# Mutating a nanobody against a Paraburkholderia methyltransferase

The target is a methyltransferase from Paraburkholderia.

Target sequence: MKDGQIDANLRALYRALRPGGILGVEEHRARPGTALQQMIDTGYVTKDYVIEHAKAAGFTLSGRSEINADTRDTKDYPHGVWSLPSTYTGGDVDRARYAAIGESDRMTLKFVKAQ

Starting nanobody, numbered sequentially along the chain: QVQLQESGGGLVQAGGSLRLSCTASGRTFSINAMGWFRQAPGKDREFVAAIFGNLTVFDNAGSVKGRFTISRDNAKNTVYLQMNSLKPEDTAVYYCAAFVSPDSDDDDFELYWGQGTQVTVSS

Modelled complex:
């Protein structure tokens, strides 16, 4: 994930969405306080980062859910989130461990474009 | 310049499934994100879903939530929309869209559109 690009994407989407439109977000969740460079390097982003940038683009947070949470995801892999299934960037190294984890721990957020 | 080619539309009965594909060509390095919009007869074009980076974004007004899934194949510059449990109200022309980086210092992306593929859901 590149900084600046999330803002530009969200602004373009905001322009394209009709007033009252509702936007769901799923994204690989970093631990709170994770530095920006670490988010870029690992592909995990903090919930606050996503909320802050969505608000800056004009969206209002209207809901959240833990439906995609996964406590097995330790988020400390040599190839970041891409170590996990189905990407397996590390190849055969630690593959059984990553298979046992499965999908990443993900935030699930809901935003609205006000009238 | 970027060209988008949709495929996979057609006629399907309510409750059925379709998978739309959109393949990008041309200056694909300038594409930041890809997604889908749709336009039903007599209505404005509306957002369906997009992927940019690892972020998956979709219309969560209830119309498509839990029924549609977006995915991508970066090696083929292709995005897919898997549509399940289709309803007659899903009948529309579905447009692939690309969020293209501007050449200027401006941070705003522009949307480029495919020609659309018709999806018709019969009751």
């Amino acid at each position: 994930m590149k900084d600046g690009q999330i803002d530009a994407n969200l602004r373009a989407l905001y322009r394209a969405l009709r007033p009252g439109g509702i936007l769901g977000v799923e994204e690989h969740r970093a631990r709170p306080g994770t530095a920006l460079q670490q988010m870029i390097d690992t592909g995990y982003v903090t919930k606050d980062y996503v909320i802050e940038h969505a608000k800056a683009a004009g969206f209002t947070l209207s809901g959240r859910s833990e439906i995609n949470a996964d406590t097995r995801d330790t988020k400390d892999y040599p190839h970041g989130v891409w170590s996990l299934p189905s990407t397996y960037t590390g190849g055969d190294v630690d593959r059984a461990r990553y298979a046992a984890i499965g999908e990443s721990d993900r935030m699930t957020l809901k935003f609205v474009k006000a009238q | 310049q970027v060209q988008l080619q949709e495929s996979g539309g057609g006629l399907v009965q309510a409750g059925g499934s379709l998978r739309l594909s959109c393949t990008a060509s041309g200056r694909t390095f300038s594409i930041n994100a890809m997604g889908w919009f749709r336009q039903a007869p007599g209505k404005d074009r509306e957002f369906v879903a997009a992927i940019f980076g690892n972020l998956t974004v979709f219309d969560n007004a209830g119309s498509v939530k839990g029924r549609f899934t977006i995915s991508r194949d970066n090696a083929k510059n292709t995005v897919y929309l898997q549509m399940n449990s289709l309803k007659p109200e899903d009948t529309a022309v579905y447009y692939c869209a690309a969020f293209v980086s501007p050449d200027s210092d401006d941070d705003d992306f522009e949307l480029y559109w495919g020609q659309g593929t018709q999806v018709t859901v019969s009751s």

All structures here are computed rather than measured, so every effect on binding is a prediction.

## The CDR2 and CDR3 loops

The first step is N54K in the binder's CDR2. The starting design has no reliable placement on the target, so N54 has no assignable partners. Predicted binding is essentially unchanged, and the parent sequence stays. The lysine variant cannot be placed reliably either.

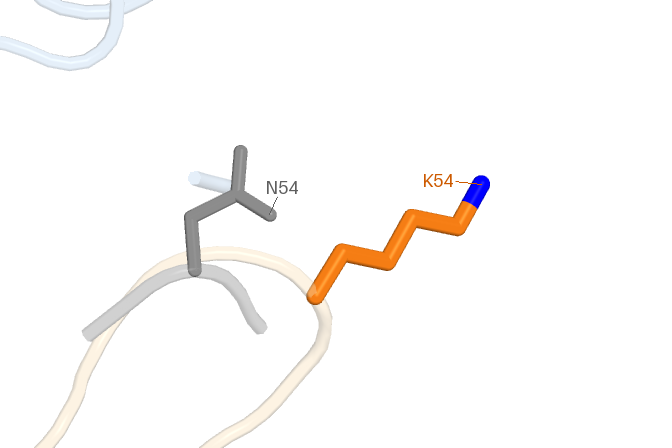
N54K, with no target residue near enough to draw; close-ups show the old side chain in gray, the new one in orange and target residues in blue. Here and below, any dashes link polar atoms that lie close in one sampled model; a bond that most other predictions lack is treated as absent in the text.

L111R replaces a CDR3 leucine whose contacts are also unknown. The variant is predicted to bind more weakly. Its placement remains uncertain, leaving no structural explanation.

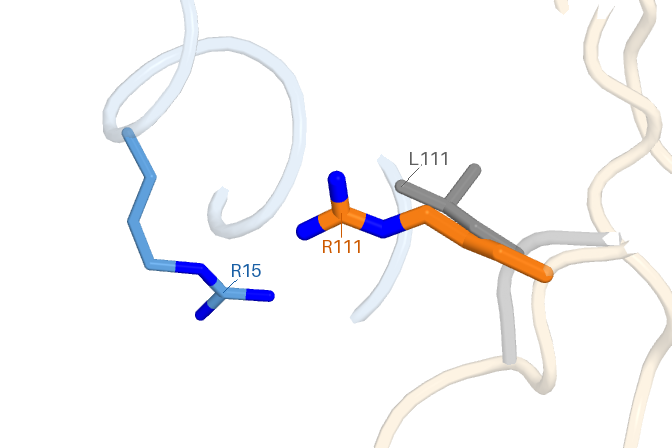
L111R with target R15.

The next step combines F52Y, L55G and F58Y in CDR2 with F99R in CDR3, all at positions without known partners. Predicted binding is weaker, and the complex is still unresolved. Each mutation reduces hydrophobic character, which may matter, but their effects cannot be separated.

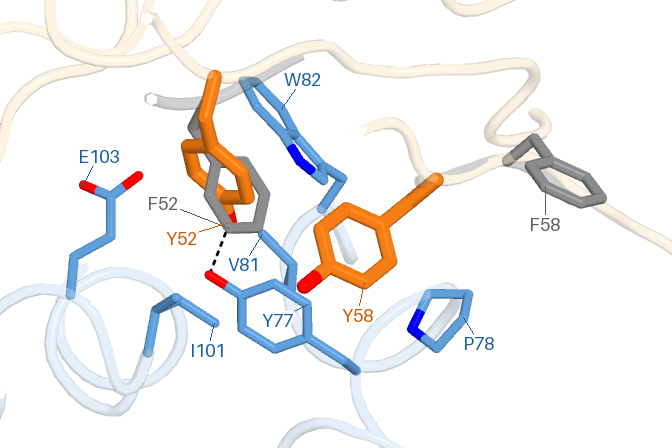
F52Y and F58Y with target Y77, P78, V81, W82, I101 and E103.

F99D alone exchanges that CDR3 ring for a carboxylate. It is predicted to destabilize the complex. Again there are no dependable contacts to say why.

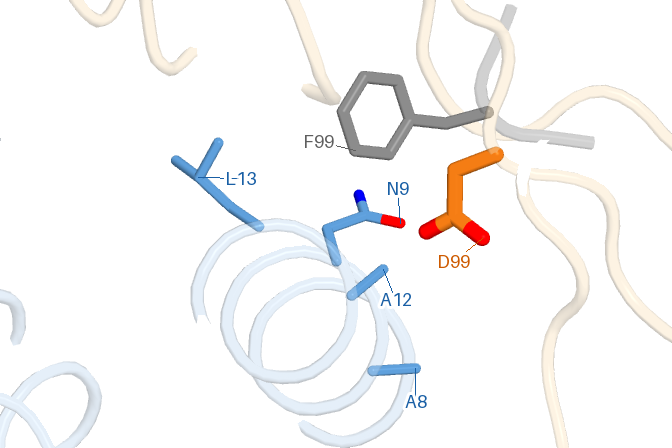
F99D with target A8, N9, A12 and L13.

N54I replaces the CDR2 asparagine with a branched hydrocarbon. Predicted binding is much stronger, and this becomes the parent sequence. The nanobody now takes a defined position, with I54 resting against target I40 and V45. A hydrophobic match there probably anchors the loop in a way that asparagine and lysine do not.

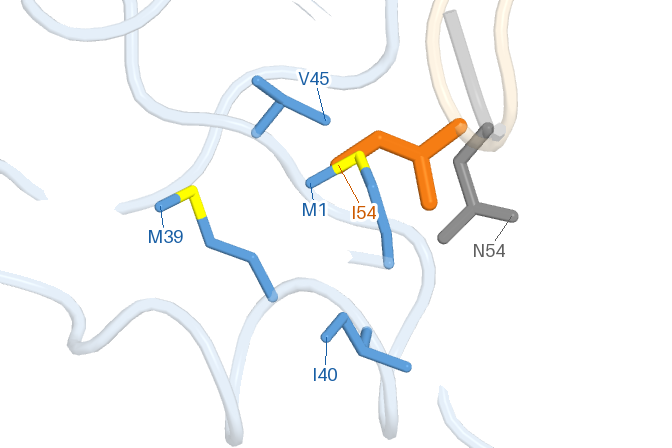
N54I with target M1, M39, I40 and V45.

## Along the target helix

A33Y in CDR1 and D59M in CDR2 alter residues that only graze target N9 and I22, respectively. The pair is predicted to bind far more weakly, and the defined placement disappears. Tyrosine may be too large beside the helix, although losing the aspartate could also be responsible.

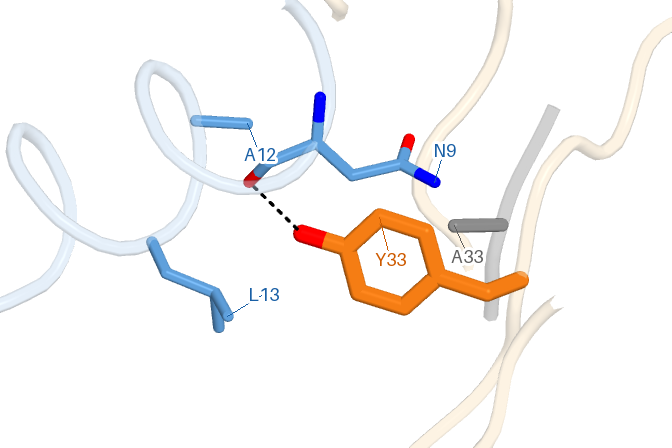
A33Y with target N9, A12 and L13.

F109L shrinks a CDR3 residue that lies against target A8 and N9 and hydrogen-bonds through its backbone to target R15. Predicted binding stays about level, so the parent sequence keeps F109. Leucine preserves these interactions, suggesting that the ring is dispensable, though binder F99 loses contact with target N9.

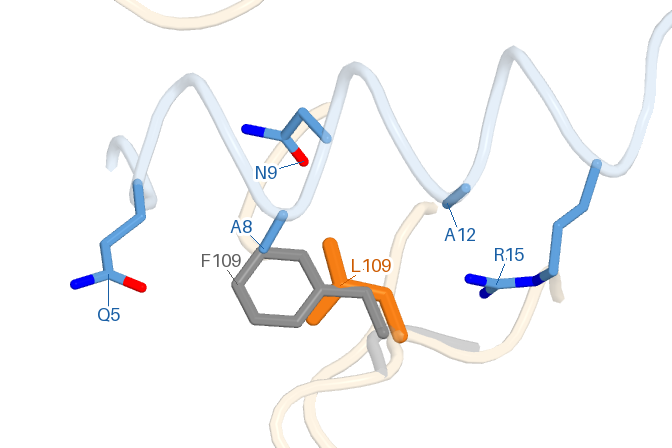
F109L with target Q5, A8, N9, A12 and R15.

T56N and F99S come together. In CDR2, T56 brushes target G24, V25 and E27, while F99 covers N9, A12 and L13 on the target helix. The step is predicted to destabilize the complex greatly. N56 makes a backbone hydrogen bond to target E27, S99 hydrogen-bonds to target N9, and I54 reaches target M39. However, binder F52 leaves target L13, and F58 stops packing against target G24. The new polar bonds probably fail to repay the lost nonpolar burial.

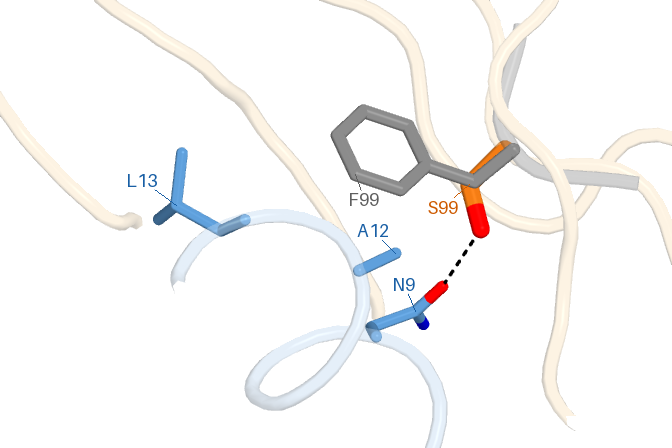
F99S with target N9, A12 and L13.

F52M, L55Y, F99Y and D108Q span CDR2 and CDR3. In the parent sequence, F52 sits among target I6, N9, L10 and L13, L55 meets target I6 and E27, F99 covers the helix, and D108 forms a salt bridge with target R15. The variant is predicted to bind about as tightly and is not kept.

The nanobody shifts: M52 only skims target N9 and L10, Y55 meets target E26, Y99 retains target A12 and L13, and Q108 has no lasting partner. Elsewhere, binder V57 gains a backbone bond with target G24 and N32 reaches target N9, while I54 loses target V45. Gains and losses may roughly cancel.

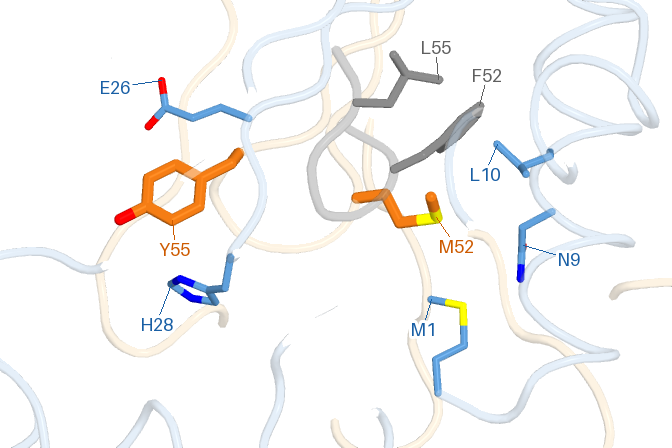
L55Y and F52M with target M1, N9, L10, E26 and H28.

## CDR2 and the target strand

I54G with F58W changes both the residue touching target I40 and V45 and the one lying over target G24 and V25, where F58 also pairs its backbone with G24. Predicted binding is much weaker. G54 has no stable contact, and W58 keeps only target V25, without the backbone bond. Binder F99 and L111 also lose target N9 and A12, respectively, so the disturbance appears to spread to the helix.

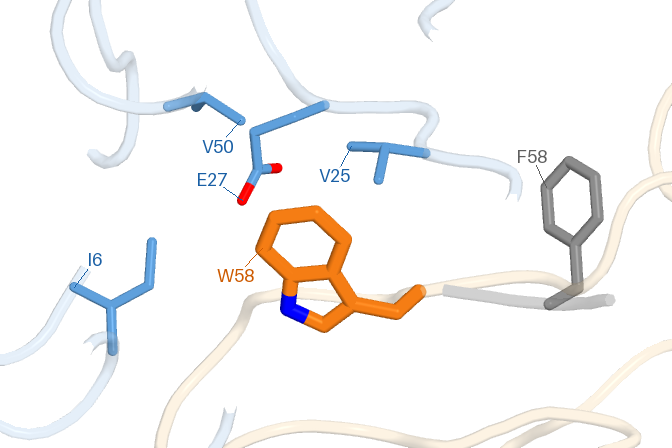
F58W with target I6, V25, E27 and V50.

I54G alone removes the side chain that meets target I40 and V45. This variant is predicted to bind more weakly. Glycine finds no lasting partner, and binder F47, F52 and F58 lose packing against target L23, L10 and G24, respectively. Isoleucine seems to brace this arrangement. The milder loss suggests that F58W adds a cost of its own in the preceding step.

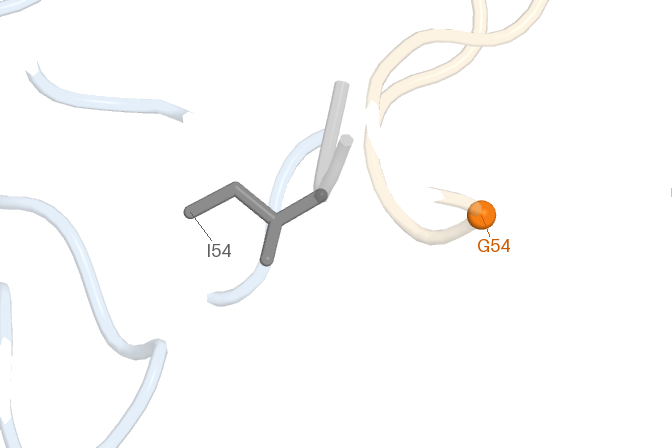
I54G, with no target residue close enough to be shown.

I54L, L55R, F58Y and D107E follow. The old CDR2 residues touch target I40 and V45, I6 and E27, and G24 and V25, respectively, while D107 in CDR3 has no regular partner. The set is predicted to destabilize the complex severely. The binder moves, with L54 against target H28 and R55 in a salt bridge with target E27. Y58 merely grazes the strand and lacks the backbone bond. The new charge pair apparently cannot offset the poorer fit.

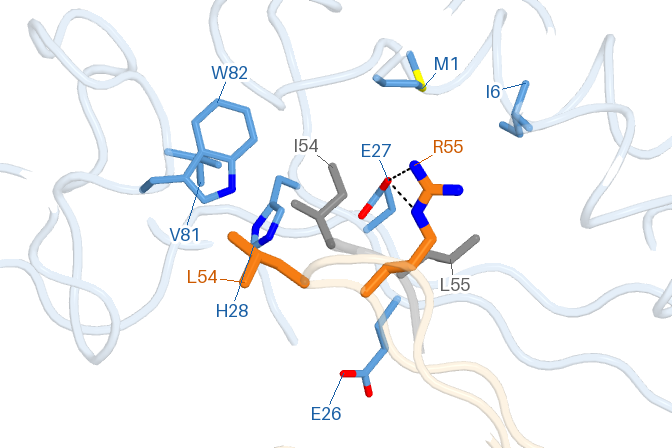
L55R and I54L with nearby target residues including I6, E26, E27 and H28.

## The helix face and the strand edge

L111F enlarges a CDR3 residue that rests on target A12. Predicted binding is far weaker. The ring reaches both A12 and A16 of the target, but binder F58 loses its packing on target G24. Extra bulk at the helix may disturb the fit at the strand, though the contacts hardly explain so large an effect.

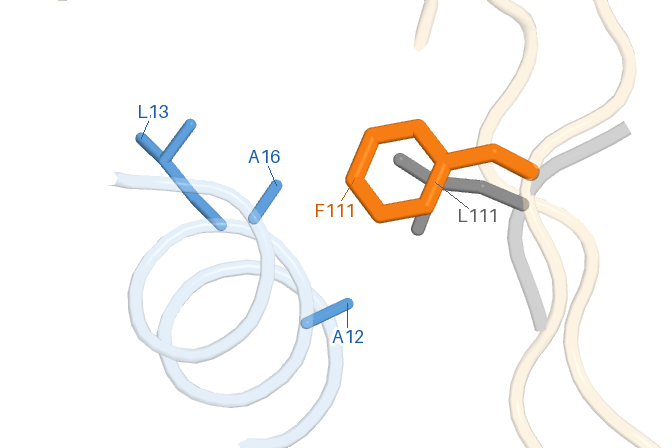
L111F with target A12, L13 and A16.

L55M and F58W replace the leucine against target I6 and E27 and the phenylalanine over target G24 and V25. Together they are predicted to destabilize the complex. M55 turns to target L10 and V50, while W58 keeps the backbone bond to target G24 but loses the packing. The larger ring may not settle in this version of the loop.

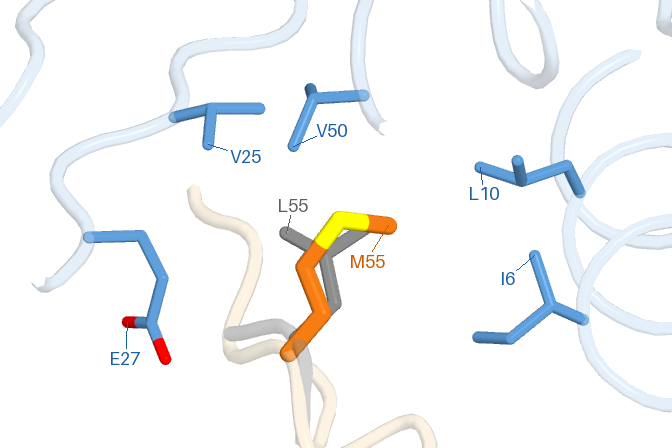
L55M with target I6, L10, V25, E27 and V50.

F99Y and D107E add a hydroxyl to the ring on target N9, A12 and L13 and lengthen an acid with no consistent contact. The variant is predicted to bind much more weakly and can no longer be placed reliably. Burying the hydroxyl may be costly, but Y99 is accommodated in the earlier shifted complex, and D107E is never tested alone.

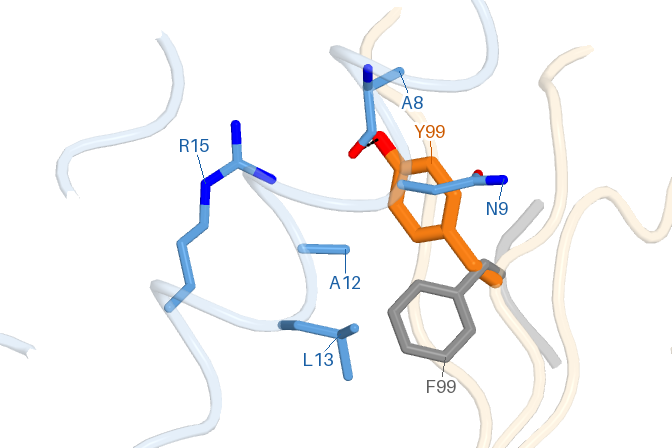
F99Y with target A8, N9, A12, L13 and R15.

F52I, I54G, L55M and F58W remodel CDR2. The old residues contact the target's helix, its I40 and V45, its I6 and E27, and its G24 and V25, respectively. Predicted binding is stronger, and all four mutations enter the parent sequence.

I52 touches target N9, G54 lightly meets target E26 to H28, and M55 fits among target L10, V25 and E27. W58 keeps its backbone bond and covers target G24 to E26. Binder T56 gains backbone pairing with target E26, and V57 meets target L13 and V25, although L111 leaves target A12. Three of these mutations appear in earlier losing steps, so the gain looks cooperative: smaller residues at 52 and 54 may let the loop lie closer along the strand.

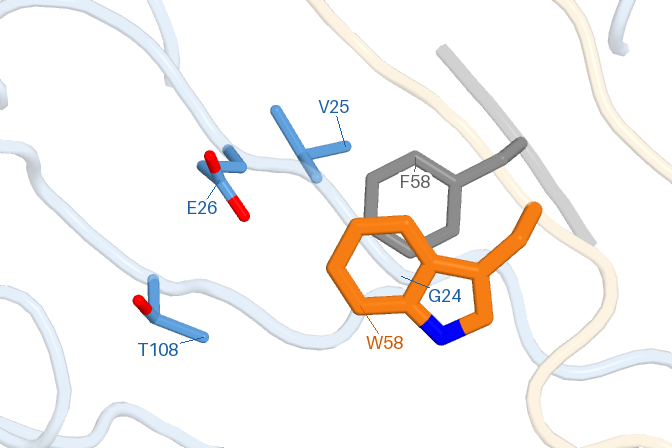
F58W with target G24, V25, E26 and T108.

F109L recurs in this parent sequence, where F109 contacts target Q5, A8 and N9. The mutation is predicted to stabilize the complex and is carried forward. L109 retains target A8 and N9 and adds a backbone hydrogen bond to target R15. In the earlier background phenylalanine already makes that bond, which may explain why the same swap is neutral there.

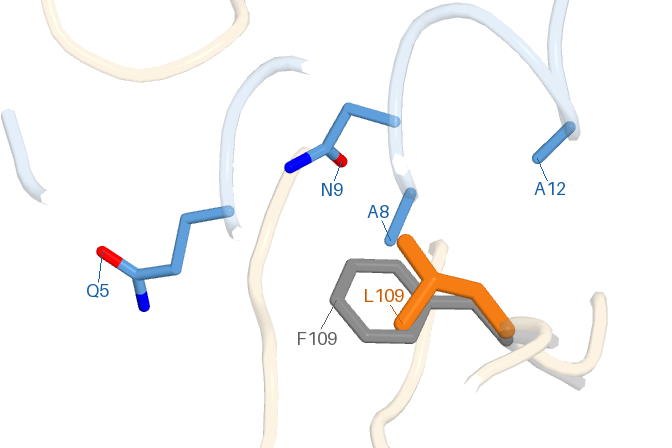
F109L with target Q5, A8, N9 and A12.

A33G and G54T alter light contacts: A33 with target N9, and G54 with target M1 and E26 to H28. The variant is predicted to bind more tightly and becomes the parent sequence. T54 hydrogen-bonds to target E27 and leans on H28. G33 has no steady partner, but neighboring N32 now hydrogen-bonds to target N9. Binder I52 and M55 gain packing on target L13 and L10, while framework E46 loses a salt bridge to target R18 and F47 loses target L13 and L23. Threonine plausibly suits this polar end of the strand, though neither mutation is isolated.

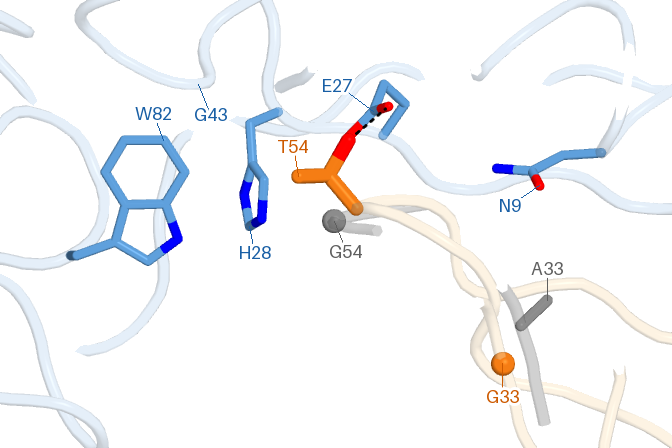
G54T and A33G with target N9, E27, H28, G43 and W82.

## The whole interface

The best design carries A33G, F52I, N54T, L55M, F58W and F109L. Its predicted binding is much stronger than that of the start, and its interface is modeled with confidence.

Final sequence: QVQLQESGGGLVQAGGSLRLSCTASGRTFSINGMGWFRQAPGKDREFVAAIIGTMTVWDNAGSVKGRFTISRDNAKNTVYLQMNSLKPEDTAVYYCAAFVSPDSDDDDLELYWGQGTQVTVSS

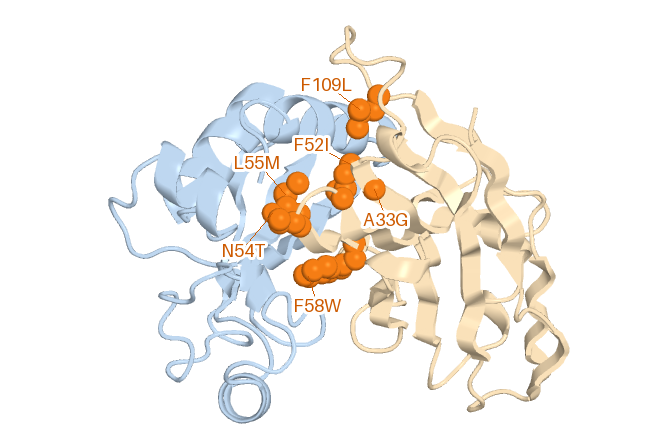
The final complex, with the target pale blue, the binder pale orange and side chains that differ from the start as orange spheres.

The predictions favor a binder that pairs its backbone with the target strand, here through T56, W58 and N60 to target E26, G24 and I22. They favor hydrophobic side chains at binder 52, 55, 57 and 58 to cover that strand and target L10 and L13. The preference at position 54 depends on the surrounding loop: isoleucine reaches target I40 and V45 in the original CDR2, while threonine meets target E27 and H28 in the remodeled one.

On the helix, the favored design covers target A8, A12 and A16 with L109, F99 and framework F37 and F47. Polar contacts complete the site, with binder N32 bonded to target N9, and D59 and D108 forming salt bridges with target R18 and R11.

The predictions disfavor a ring at binder 111, and designs with small polar or charged residues at 99 or bulk at 33, although most of those come with other mutations. They also disfavor trading packing or backbone pairing for an isolated hydrogen bond or salt bridge. CDR2 mutations are best judged together, since those that weaken predicted binding separately can belong to a combination that strengthens it.